# Nanobody variants against a bacterial glutaredoxin

The target is a bacterial glutaredoxin: MAEIEMYTKGFCGYCFAAKRLLKKKSLPFTEVPIDRDPGLREEMIQRSGRFTVPQIFINGQPIGGYTEISSLEQSGQLDILLTAE

The starting binder is a 124-residue nanobody: QVQLQESGGGLVQAGGSLRLSCTTSGFTSSVLELSWFRQAPGEEREFVGAIDIGLDSLDYADSVKGRFTISRDNAKNTFYLQMNSLKTEDTAVYYCAKIVLVYSLLFFRGKIYWGQGTQVTVSS

Structure prediction before any mutation:
Amino acid sequence: MAEIEMYTKGFCGYCFAAKRLLKKKSLPFTEVPIDRDPGLREEMIQRSGRFTVPQIFINGQPIGGYTEISSLEQSGQLDILLTAE
Amino acid sequence: QVQLQESGGGLVQAGGSLRLSCTTSGFTSSVLELSWFRQAPGEEREFVGAIDIGLDSLDYADSVKGRFTISRDNAKNTFYLQMNSLKTEDTAVYYCAKIVLVYSLLFFRGKIYWGQGTQVTVSS
């Protein structure tokens, strides 16, 4: 079972879009809201090499934000990634 | 060689405005994000704001939201930080940064490039 994490913040449209994509596919995920802890944005940057939310991790690997997960879903590659070992 | 160059820093009175510029070697398809950070003496570098190029989506630190605006001019390979309603707390060296995609297997990897910084001083 793939483990999914997403860094988010409040009032973030693409965070909502990314969460909606995962929910539509019935994929559980752990949300890490960065609003209340300045260290969490730094943690996101260190793990992903990206500055903005959302940032998504599958089994600890950074896959990027909404652009990247949406593209993976549209091409069918997200399902393959979730079943790979 | 310098990949990013900041300009537009200086001395400004509180309540004033200043526009910073960052010129880069290009907004190629491999550039994923552009951002501004700042660092005051004796403090850690602080996120100010960023743009996700693919989504044209902006993210700002709460401390500057509503006062600072990021924009870009692709033809000039330049992005900007418009700073309004400046406060003495905004005094810092401001850095621009970009993230360039470096593919590694199927997963994303990015490399961060930093500018040299430009001083902004806000007097009361």

The site centres on a target loop carrying R50, F51 and T52. Binder residues E33, S35, F37, A97, I99 and I112 surround the F51 ring, while binder E33 and D52 form salt bridges with R50. CDR2 also reaches target K9, Y14, R41, Y66 and T67, and CDR3 lies against target Q61, I63 and L81.

All structures and outcomes here are computed predictions, not measurements. Numbering runs sequentially along each chain rather than by an antibody scheme. Each step edits the best design so far, called the reference.

## Step 1: E33→P + S35→G + F107→V

With E33→P + S35→G + F107→V, predicted binding is probably indistinguishable from the starting reference. Proline still touches target F51 but gives up the glutamate's salt bridge and hydrogen bonds, G35 only grazes the ring, and V107 leaves the target. The pose shifts, and new CDR2 contacts with target F51, T67 and Y14 may compensate. The edits are not kept.

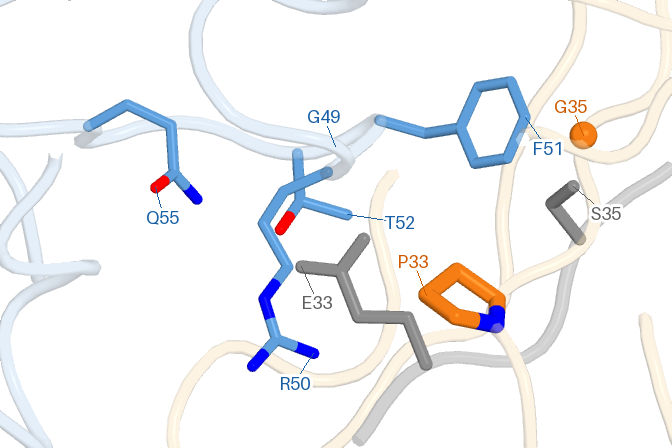
E33→P + S35→G beside target R50, F51 and T52, with old side chains gray, new ones orange and target residues blue. Each close-up shows one of several predicted models, with close polar atoms joined by dashes; only those that persist from model to model count as bonds in the text.

## Step 2: G54→E + F107→A + F108→N

Introduced together, G54→E + F107→A + F108→N severely compromise predicted affinity. The two phenylalanines cover target R50, Q61, I63 and L81 in the reference, whereas the variant cannot be placed reliably. Lost hydrophobic packing could be responsible, as could the new acid near target T67.

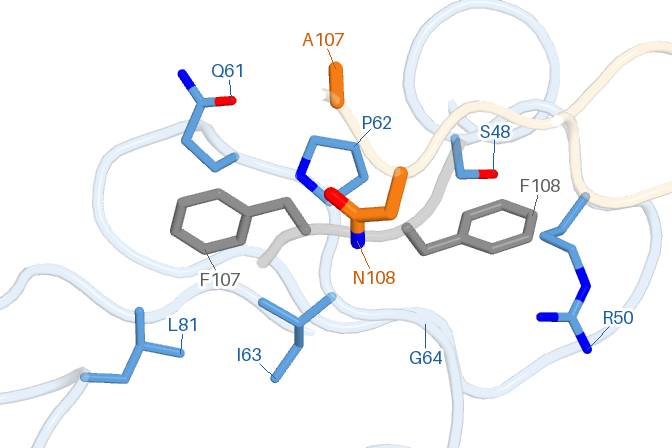
F107→A + F108→N, laid onto the reference pose, near target R50, Q61, I63 and L81.

## Step 3: A50→L

Modelled alone, A50→L appears to impair binding greatly. The binder's alanine just brushes target F51 and T52, and with leucine no convincing complex forms. Light contact need not mean spare room: the branched side chain probably crowds the target loop.

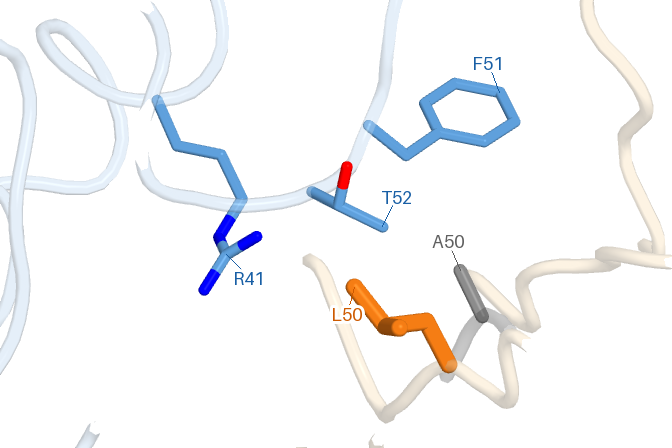
Binder A50→L beside target R41, F51 and T52.

## Step 4: E33→Y + A97→D + F107→M

Relative to the reference, E33→Y + A97→D + F107→M is predicted to disfavor complex formation strongly. No dependable pose emerges. Tyrosine cannot replace the salt bridge to target R50, and aspartate puts a charge where alanine meets target F51. Either could be costly, and the methionine's share is unknown.

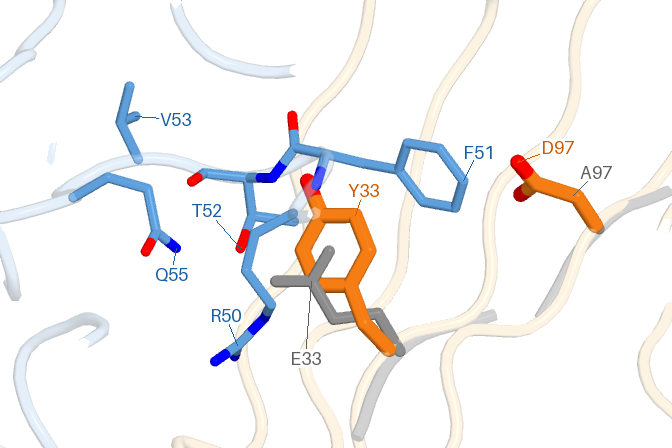
E33→Y + A97→D, overlaid on the reference pose, with target R50, F51 and T52.

## Step 5: S35→Q + L55→R

The S35→Q + L55→R variant is expected to bind far more loosely than the reference. Binder S35 sits against target F51, and L55 against target Y14, Y66 and T67. The variant's placement is uncertain, but glutamine may overfill the space beside F51, while arginine brings charge to a partly aromatic surface.

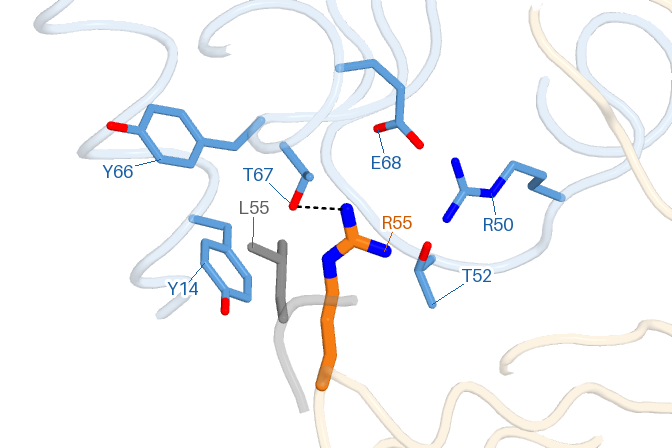
L55→R among target Y14, Y66 and T67.

## Step 6: I99→S

Introduced into the binder, I99→S gives a greatly improved predicted affinity. Isoleucine rests on target R50 and F51; serine keeps the F51 contact and hydrogen-bonds to the backbone of target G49. Elsewhere, binder D59, L106 and R109 gain packing against target K9, Q77 and P62, respectively.

A small hydroxyl seems to suit this polar edge of the loop, and may let CDR3 settle more closely. This variant becomes the reference.

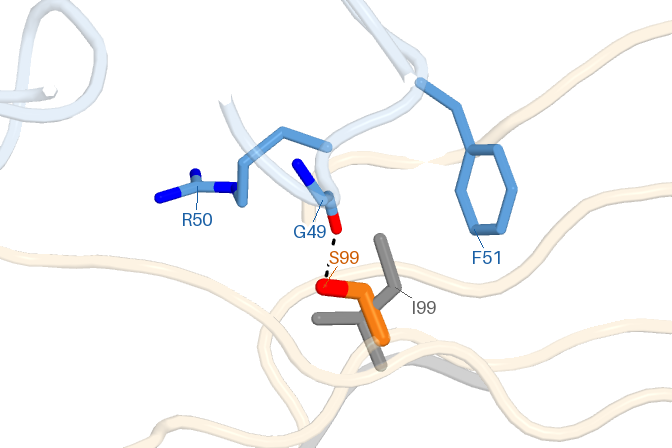
I99→S beside target G49, R50 and F51.

## Step 7: S57→G + S99→R

Here the model carries S57→G + S99→R, which appears to impair binding severely. There is no trustworthy pose to inspect. Arginine is probably too long for the serine's place by target G49, and brings positive charge near target R50. Glycine also removes the side chain touching target Y14, so the cause is not isolated.

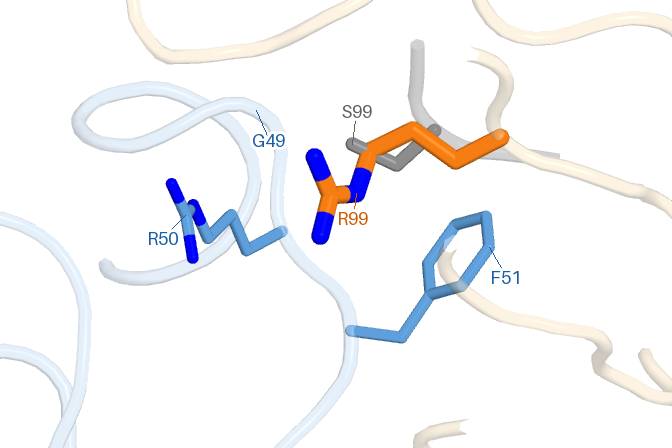
S99→R with target G49, R50 and F51.

## Step 8: D59→L + S99→D + F108→W

Against the reference, D59→L + S99→D + F108→W seems to disfavor the modelled complex strongly. Leucine cannot make the aspartate's salt bridges to target K9 and R41, D99 puts a charge beside target F51, and tryptophan needs more room at target I63 and E68. Without a reliable pose, all three remain suspects.

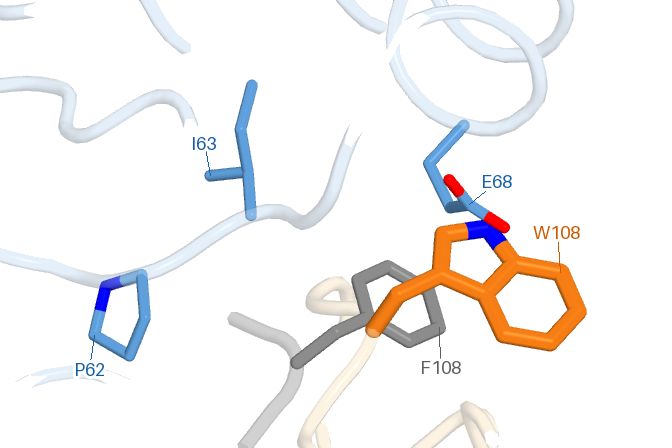
F108→W near target P62, I63 and E68.

## Step 9: E33→Y + L106→W

With E33→Y + L106→W, predicted binding is far looser. Binder E33 normally holds target R50, F51 and T52, while L106 touches target Q77 and L81; the variant finds no convincing placement. Tyrosine at 33 is shared with step 4, which casts suspicion on it, although neither step tests it alone.

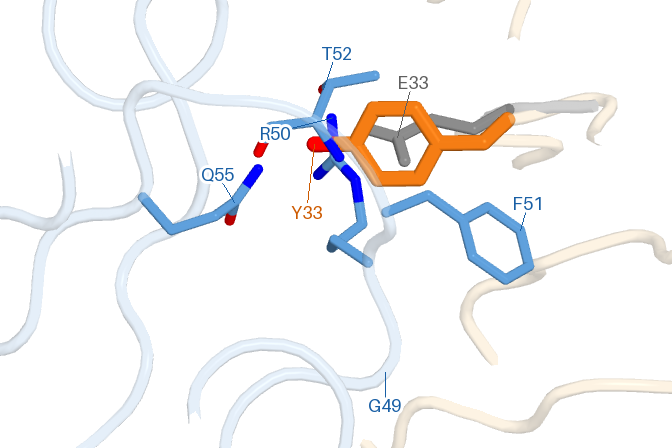
E33→Y, superimposed on the reference pose, by target R50, F51 and T52.

## Step 10: F108→L

On its own, F108→L conserves predicted affinity. Leucine stays against target E68 but loses the packing on target I63 and the backbone hydrogen bond to P62, and binder L106 leaves target Q77. These contacts seem to add little here. The reference is unchanged.

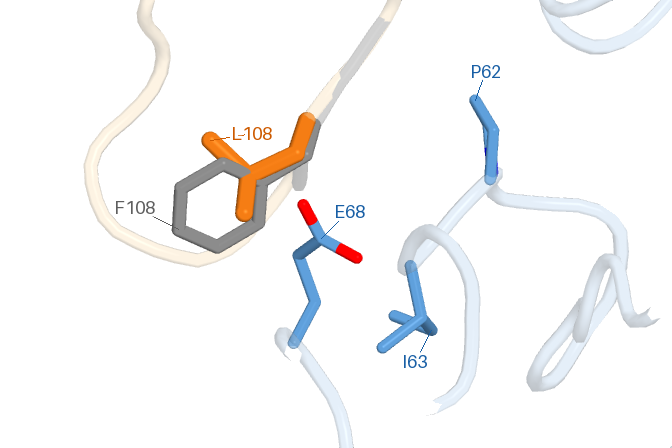
F108→L beside target P62, I63 and E68.

## Step 11: G54→K + F107→A

Modelled together, G54→K + F107→A appear to enhance binding. Lysine lies against target T67, which glycine hardly reaches. Alanine gives up the ring's contacts with target Q61, I63 and L81 and only skims P62, while binder D59 loses its packing on target K9.

The lysine contact is the visible gain, but the pair does not reveal which edit is responsible. Both pass into the new reference.

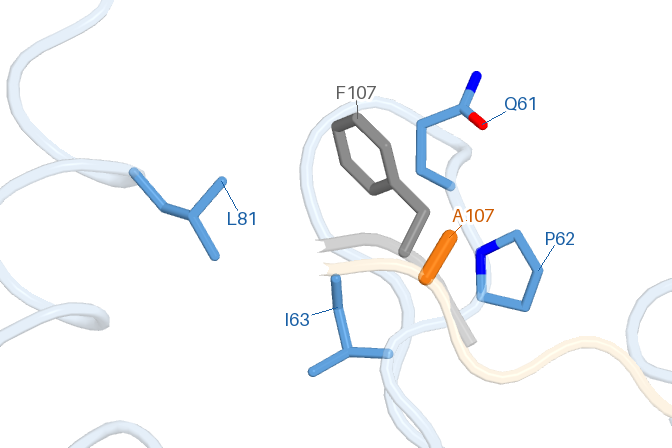
F107→A with target Q61, P62, I63 and L81.

## Step 12: L106→I + F108→D + G110→A

Relative to that reference, L106→I + F108→D + G110→A seems to leave predicted complex formation unaffected. Neither I106 nor D108 keeps a lasting contact, and binder R109 leaves target P62. A110 trades the glycine's backbone hydrogen bond with target S48 for packing on G49 and R50. This stretch of CDR3 looks tolerant, although the new packing may offset some loss. The edits are set aside.

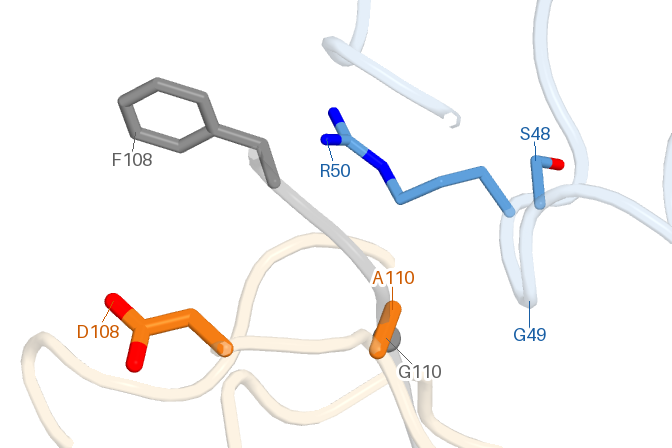
F108→D + G110→A near target S48, G49 and R50, with the old binder laid onto the new pose.

## Step 13: F108→L

Now alongside K54 and A107, F108→L is probably indistinguishable from the reference in computed binding. Leucine again loses target I63 and keeps E68, but this time the backbone hydrogen bond to target P62 survives. The ring appears dispensable in both backgrounds, and the reference stands.

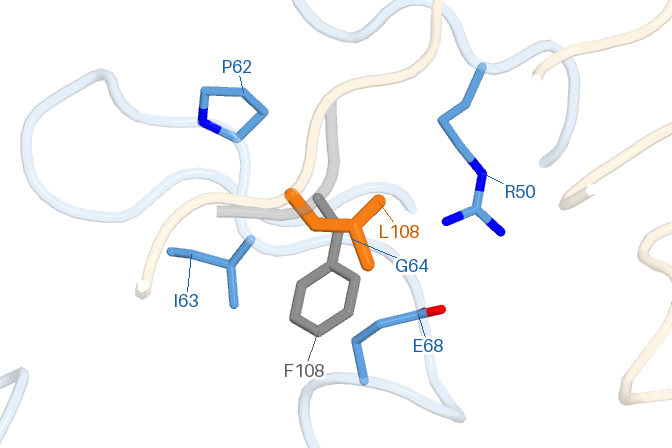
F108→L among target R50, P62, I63 and E68.

## Step 14: L101→A + A107→F + F108→L

Introducing L101→A + A107→F + F108→L improves predicted affinity. The restored F107 covers target Q61, P62, I63 and L81, L108 keeps the backbone bond to target P62, and binder L106 reaches target L72. Position 101 has no stable target contact before or after.

Refilling the hydrophobic patch is a plausible explanation, but step 11 gains while removing the same ring, and A101 could act through the loop's shape. All three edits enter the reference.

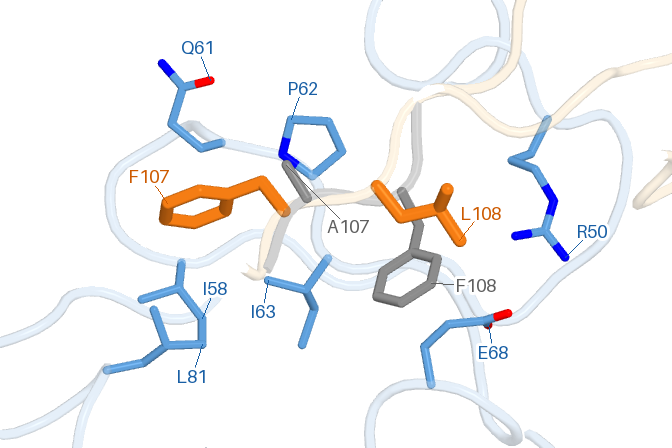
A107→F + F108→L against target Q61, P62, I63, E68 and L81.

## Step 15: E33→D + L105→G

This model carries E33→D + L105→G, and binding appears unaffected. The shorter acid keeps the salt bridge to target R50 and hydrogen bonds to the F51 backbone and T52 side chain, losing the one to the T52 backbone. Binder position 105 makes no regular contact either way. Keeping the carboxylate seems sufficient here, and the reference is retained.

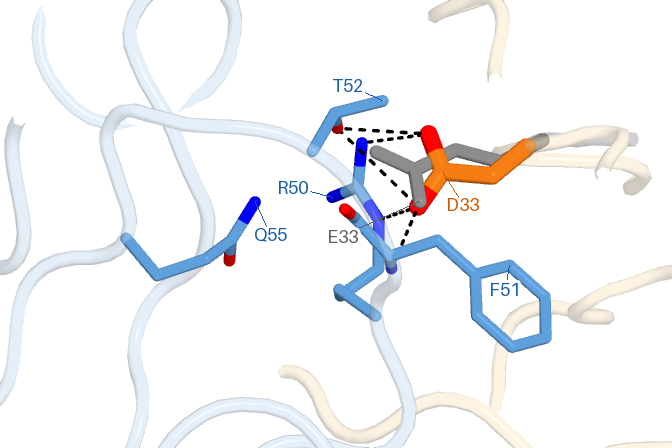
E33→D beside target R50, F51 and T52.

## Step 16: S35→D + S57→N + A97→D

Compared with the reference, S35→D + S57→N + A97→D is predicted to disfavor the complex heavily. No pose is well supported. Binder S35 and A97 both touch target F51, and burying two carboxylates beside that ring would probably carry a large desolvation cost. The change next to target Y14 may also contribute.

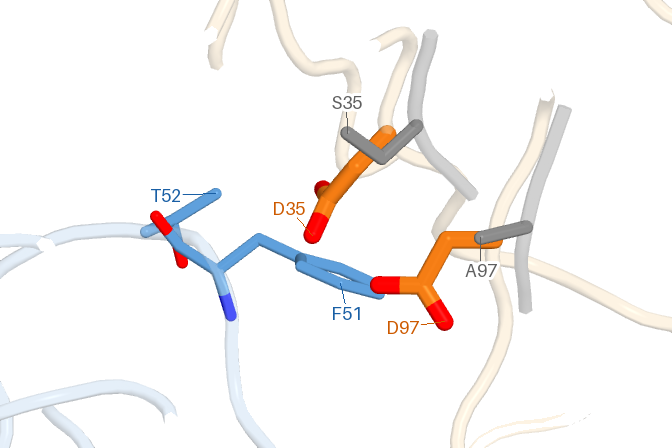
S35→D + A97→D, placed on the reference pose, with target F51 and T52.

## Step 17: L55→R + F107→R + L108→I

The L55→R + F107→R + L108→I variant is expected to bind more loosely than the reference. R55 keeps target Y14 and Y66 and adds a hydrogen bond to T67, although binder S57 loses Y14. R107 retains target Q61 and L81 but not P62 or I63, and I108 exchanges target E68 for I63.

Charge on the hydrophobic patch may explain the loss, and the edits are not kept. Since R55 can be accommodated here, Q35 looks the likelier problem in step 5.

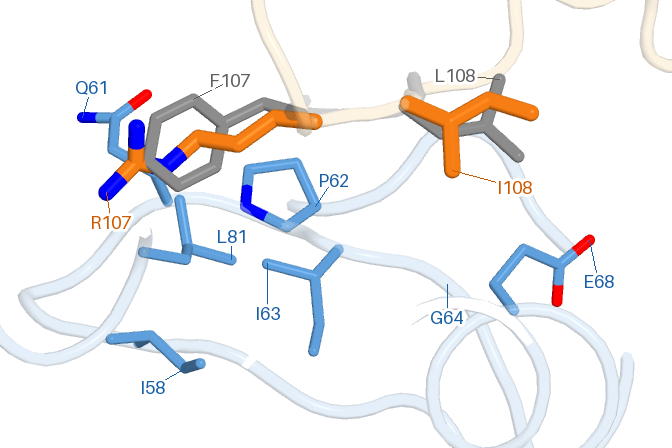
F107→R + L108→I near target Q61, P62, I63, E68 and L81.

## The final design: G54→K + I99→S + L101→A + F108→L

The best of the series is the step 14 variant: QVQLQESGGGLVQAGGSLRLSCTTSGFTSSVLELSWFRQAPGEEREFVGAIDIKLDSLDYADSVKGRFTISRDNAKNTFYLQMNSLKTEDTAVYYCAKSVAVYSLLFLRGKIYWGQGTQVTVSS

It is predicted to bind far better than the start, with a confidently modelled interface. Binder position 107 ends as it begins, a phenylalanine.

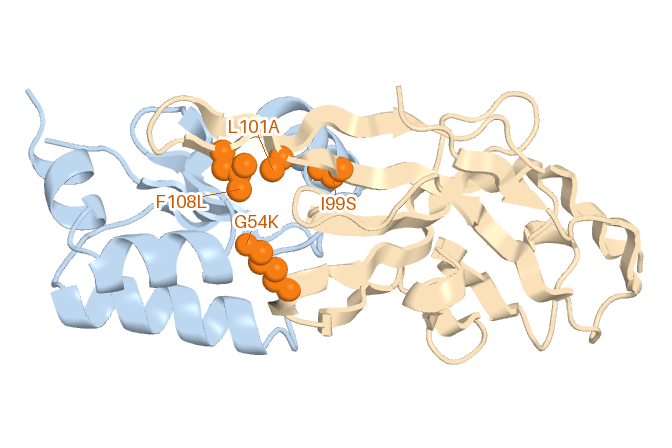
The whole final complex, with the target pale blue, the binder pale orange and side chains that differ from the start as orange spheres.

## What this target wants from a binder

The predictions favor a close, uncharged pocket around target F51, with small residues at binder positions 35, 50 and 97 and hydrophobic walls from F37 and I112. At 99 they favor serine, which reaches the backbone of target G49. The clearest evidence comes from single edits: I99→S helps greatly and A50→L hurts greatly. Every variant that adds bulk or charge at 35, 97 or 99 also fares much worse, though always with other edits present.

Around the pocket, the favored designs meet the target's basic residues with acids: binder E33 and D52 pair with target R50, and binder D59 with target K9 and R41. Aspartate is tolerated at 33, as is proline in a shifted pose, whereas tyrosine looks best avoided. Binder L55 and S57 cover target Y14, and lysine at 54 belongs to an improving pair.

The CDR3 stretch from 106 to 108 is more forgiving. The best model lays hydrophobic side chains over target I63, L72 and L81 and bonds its backbone to target P62, yet neither ring at 107 or 108 is individually essential. The predictions leave room to vary this stretch, provided the residues closest around target F51 neither crowd its ring nor bury new charge against it.